Interviewer: The target is an antibiotic biosynthesis monooxygenase family protein from Gammaproteobacteria: MFVAVYEFEVKPGFESDFQKYWLEFTKGIYRQCGSLGSRLHQVSEHFYVGYAQWPDRMTWNEAKNIELGEEYQSAGDAMRACLVRSNTRFEMEVVSDYLQQEEALLEDLSG

The starting design is a 72-residue minibinder: SEYLRRQIKALQELHRALMRKLIRLSEQEERAGGAERERLSEAMAITRAAIHKVGQGIDALIEELKAVEANQ

Predicted starting complex, target first:
């Protein structure tokens, strides 16, 4: 299992938009690119950390070559427009896992 | 729209099963070498392509469901 950790510095006043567009973008990544899911963390007022799980590094790398649907592509572009900067901070292999296991994520469509 | 909800659920189950398969193949590939590793890598590429297609199918059905329910 591969983990990417991202750092995000968000433009002042864009925090709510960033969180919204990050979530829309990550749904596309999860659904279409083989991501195992991700979490967004607030470290300070303008600084965020994303944690993303993948089956392996190759699946993470191949995601760059996948055309997302226009809605997800637009969300990713809008997310990036909220940023001062971003980077991949860590690229890691999971060597031990003692996290609480959850069932696969299913979107609730009941309204 | 109940029919669409059942189809979406069926595709979500398939997506989950494909993701579990990809995890198992990745674990096997990590331990393998030579021709076995190469065969596992090919199976993983096929599984990623299937995940992508199923994910696109789910999104298309969700959009159809939204359109149907917006007209009710």

Where do they meet?

Designer: Two binder helices lie across target helices and loops around R31 to L36, P55 to T59, and I66 to Y72. All structures and outcomes here are computed predictions, not assay results. Each trial compares one substitution with the reference, the best design so far.

Interviewer: If the starting design acquires G55Q, which way does binding move?

Designer: Sharply downward, the prediction says. This helix 2 glycine only grazes target R31 and Q32, and the variant has no reliable pose. There may be too little room for glutamine.

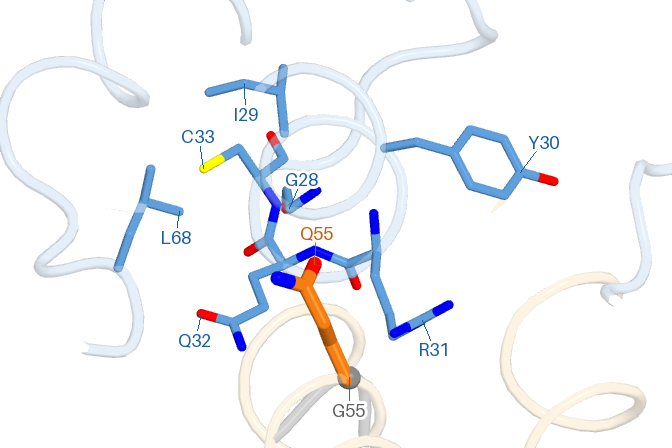
G55Q overlaid on the reference pose near target R31 and Q32, with the old residue gray, the new orange and the target's blue. Only one of the repeated predictions is pictured each time, with dashes for its possible hydrogen bonds; the text counts only contacts that most of the models share.

Interviewer: Tell me if R48Y compromises binding.

Designer: Yes, predicted binding suffers badly. The helix 2 arginine rests against target T59, whereas tyrosine leaves the binder's placement uncertain. A rigid ring may be a poor substitute for a flexible, positive chain.

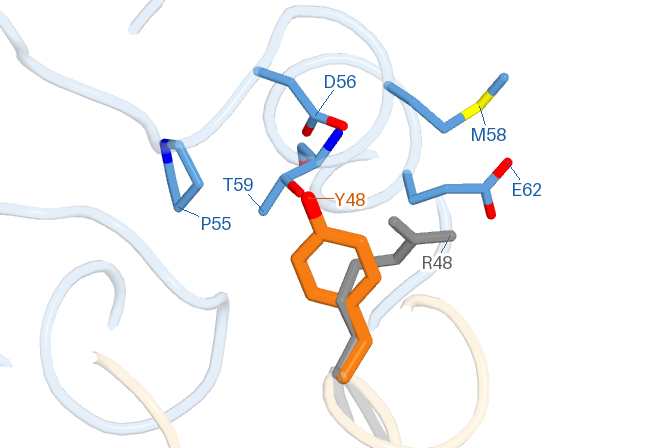
R48Y overlaid on the reference pose near target T59 and E62.

Interviewer: Does H52K leave binding intact?

Designer: No, it is expected to impair binding. From helix 2, histidine hydrogen-bonds to the target's Q32 backbone and leans on its I66. Lysine yields no dependable pose, perhaps because it cannot do both.

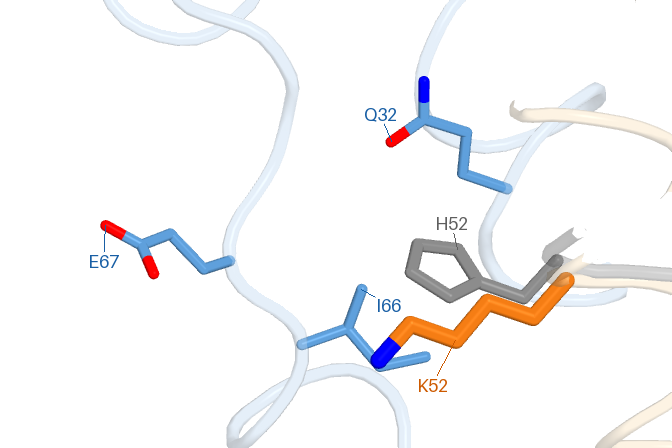
H52K beside target Q32, I66 and E67.

Interviewer: Where does binding go with L22H?

Designer: Down, as modelled. Leucine on helix 1 sits against target P55, while the histidine variant cannot be placed confidently. Proline's nonpolar ring probably prefers a nonpolar neighbour.

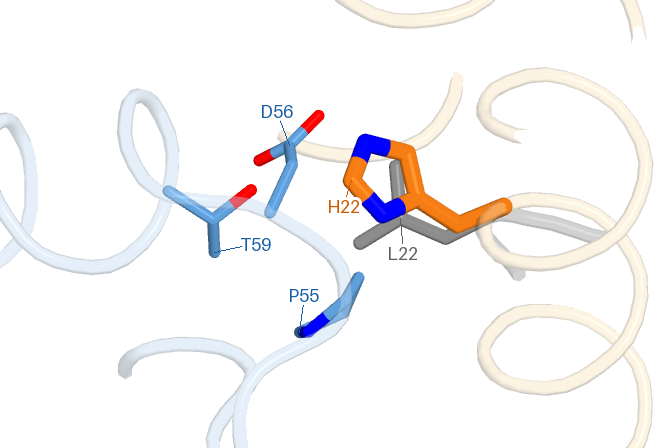
L22H beside target P55, D56 and T59.

Interviewer: Does H52M compromise binding?

Designer: Yes, the computed loss is large, and no clear pose emerges. Methionine could plausibly cover target I66, but its side chain cannot donate histidine's hydrogen bond. Together with lysine, it suggests this spot favors a compact polar ring.

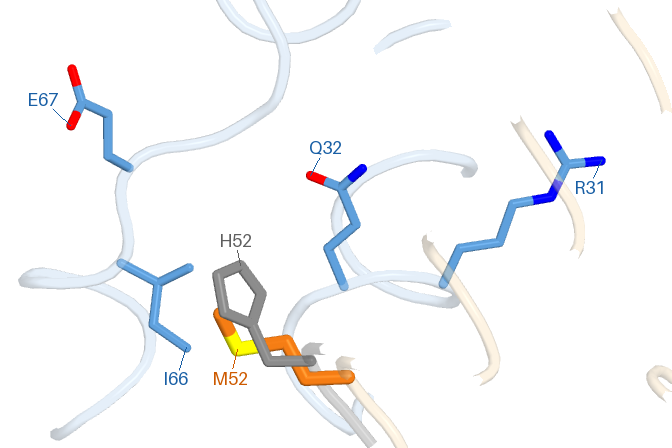
H52M beside target Q32 and I66.

Interviewer: Is binding intact after S26K?

Designer: No, predicted binding falls steeply. The small helix 1 serine hydrogen-bonds to the backbone of target P55. Lysine gives no settled pose and may be too long for so close an approach.

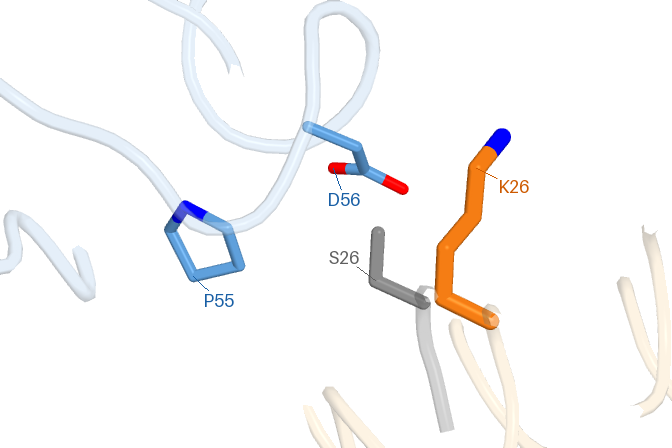
S26K beside target P55 and D56.

Interviewer: Suppose the reference acquires R48E. Which way does binding move?

Designer: Far downward in the prediction, with no trustworthy pose. Glutamate replaces arginine's contact with target T59 by a shorter, negative side chain, which the target's nearby D56 and E62 may repel.

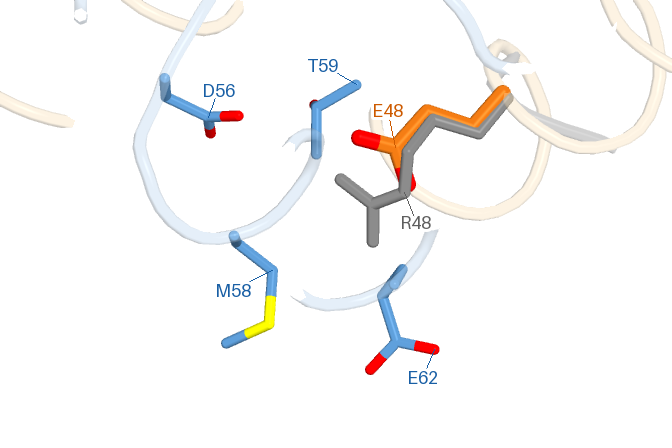
R48E overlaid on the reference pose near target D56, T59 and E62.

Interviewer: Tell me whether R48W compromises binding.

Designer: Yes, severely, as computed, and the placement is again unresolved. Neither rings nor an acid stand in for arginine against target T59, so its reach, flexibility and charge may all matter.

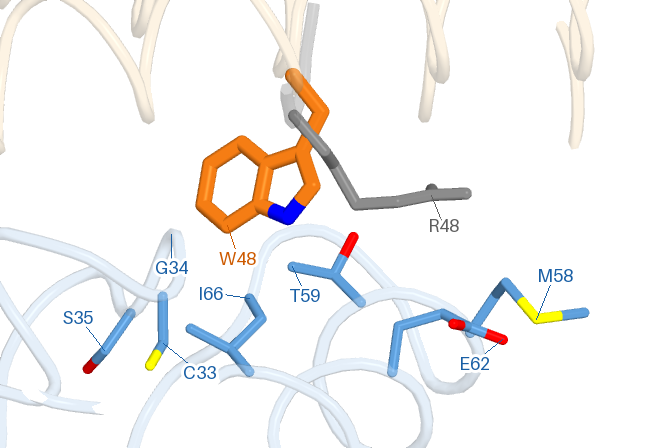
R48W overlaid on the reference pose near target M58, T59 and E62.

Interviewer: Does R5L leave binding intact?

Designer: Yes, predicted binding is essentially untouched. Neither residue keeps a steady target contact from this early part of helix 1, which likely explains it. The starting design remains the reference.

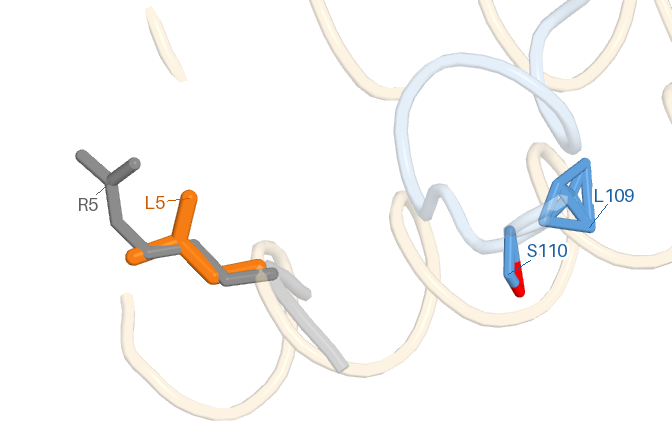
R5L with target L109 and S110.

Interviewer: Which direction does D59W take binding?

Designer: Steeply down, by prediction. This helix 2 aspartate forms a salt bridge with target R31, hydrogen-bonds to target Q32 and Y72, and nestles against that tyrosine. Tryptophan gives no credible pose, presumably because a bulky, neutral ring cannot sustain that polar network.

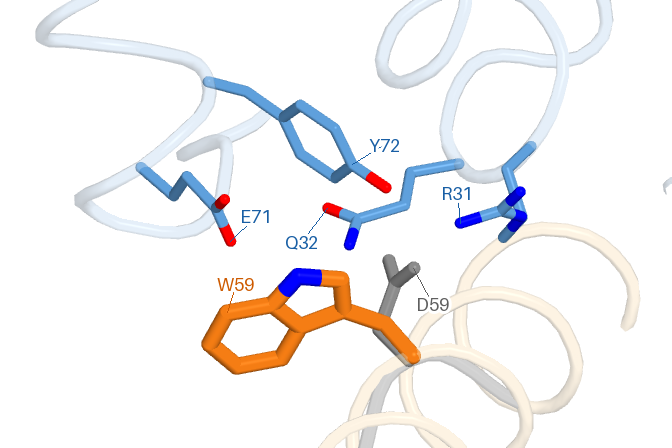
D59W overlaid on the reference pose near target R31, Q32 and Y72.

Interviewer: Tell me if E29Y compromises binding.

Designer: It doesn't; predicted binding strengthens, and this becomes the reference. Glutamate on helix 1 sits near the similarly charged target D56, whereas tyrosine lies against target M58. Relieved repulsion and new nonpolar contact may both help. Elsewhere, binder S26 switches its hydrogen bond from the target's P55 backbone to its D56, binder M19 gains contact with target P55, and binder E30 comes near another acid, target E93.

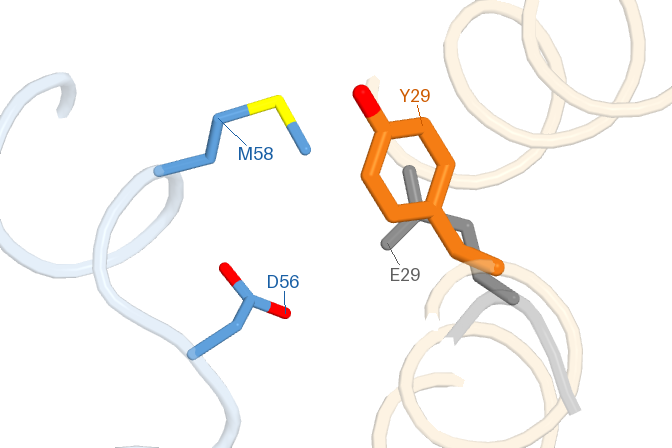
E29Y beside target D56 and M58.

Interviewer: Does I23L leave that new reference's binding intact?

Designer: Yes, modelled binding is about the same. Both isomers touch target L36 and P55 from helix 1, so the branching seems unimportant. Isoleucine stays.

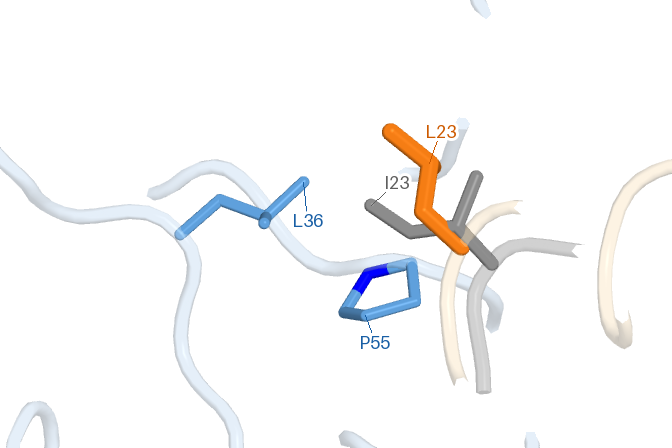
I23L beside target L36 and P55.

Interviewer: If the reference acquires M19Y, where does binding go?

Designer: A long way down, it is predicted. Methionine on helix 1 fits against target G34, L36 and P55. Tyrosine leaves the pose in doubt, perhaps because its broad ring crowds the target backbone.

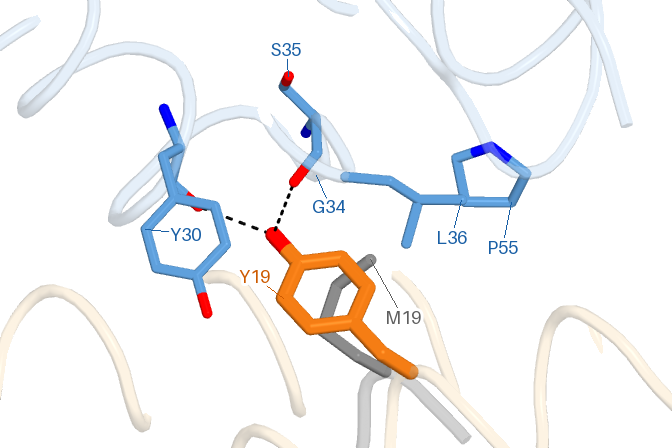
M19Y beside target G34, L36 and P55.

Interviewer: Does Y29F compromise binding?

Designer: No, computed binding holds level. Phenylalanine meets target M58 as tyrosine does, suggesting that the hydroxyl adds little. The reference keeps tyrosine.

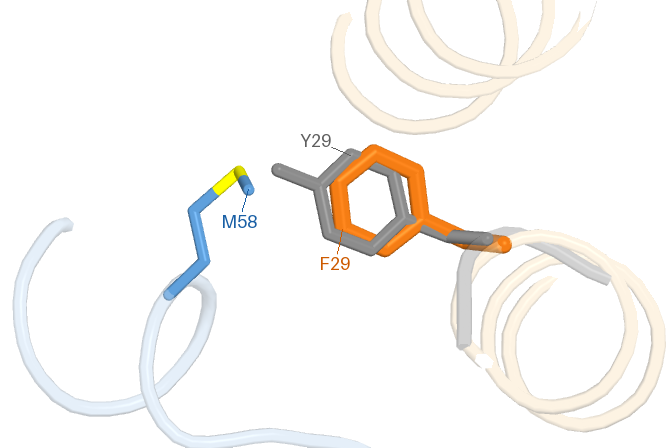
Y29F beside target M58.

Interviewer: Is binding intact with M19F?

Designer: No, it is expected to weaken greatly, with no convincing pose to replace methionine's fit against target G34, L36 and P55. Both aromatics fare poorly, which points to the ring's shape more than the hydroxyl.

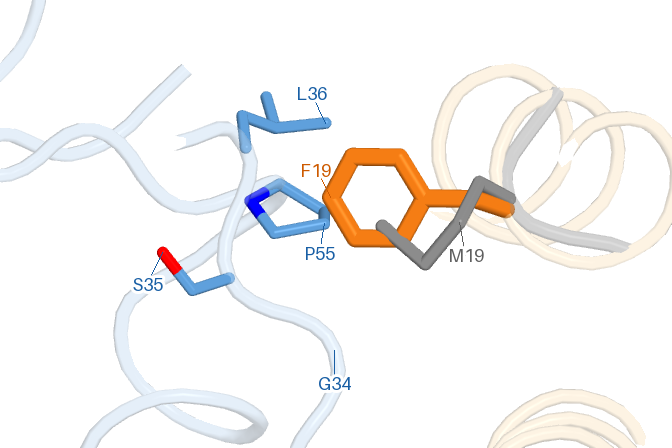
M19F overlaid on the reference pose near target G34, L36 and P55.

Interviewer: And which way does binding move with M19K?

Designer: Upward, as predicted, so lysine joins the reference. It gives up methionine's contact with target P55, keeps target G34 and L36, and adds hydrogen bonds to the backbone of target Y30 and S35. Its slender chain probably fits where rings cannot, delivering an amino group to backbone carbonyls.

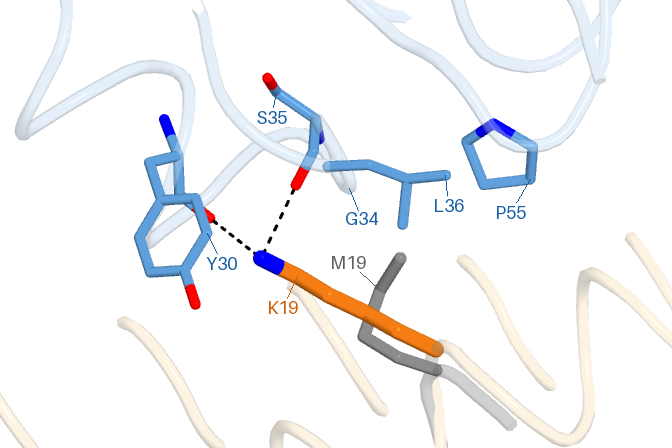
M19K beside target Y30, G34, S35 and L36.

Interviewer: Tell me if Q56V compromises binding.

Designer: It doesn't; modelled binding improves, and valine is carried forward. Glutamine on helix 2 merely brushes target Q32, while valine settles against it. A compact nonpolar group may suit the carbon portion of that target side chain.

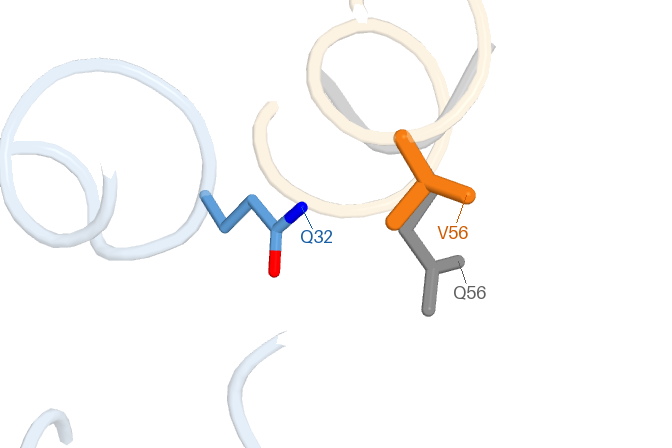
Q56V beside target Q32.

Interviewer: Which design ranks best overall?

Designer: The one combining E29Y, M19K and Q56V, with a confidently modelled interface and far better predicted binding than the start: SEYLRRQIKALQELHRALKRKLIRLSEQYERAGGAERERLSEAMAITRAAIHKVGVGIDALIEELKAVEANQ

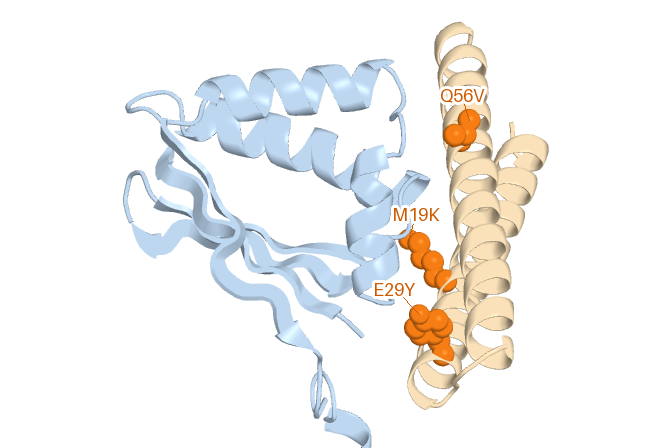
The whole final complex, target pale blue and binder pale orange, with the side chains changed by M19K, E29Y and Q56V as orange spheres.

Interviewer: So what does this target want from a binder?

Designer: On binder helix 1, the predictions favor a slender hydrogen-bond donor at 19, aliphatic residues at 22 and 23 over the target's P55 and L36 patch, a small polar residue at 26, and an aromatic at 29 against target M58. On helix 2, they favor arginine at 48 against target T59 and E62, histidine at 52, glycine at 55 and valine at 56 around target Q32, and aspartate at 59 to engage target R31, Q32 and Y72. Binder H15, M44 and I58 also make contact, and binder E63 remains near the like-charged target E71, but no trial tests those positions.

The predictions argue against rings at binder positions 19, 48 and 59, acids at 29 or 48 beside the target's acidic residues, histidine at 22, and long, flexible side chains at 26, 52 or 55.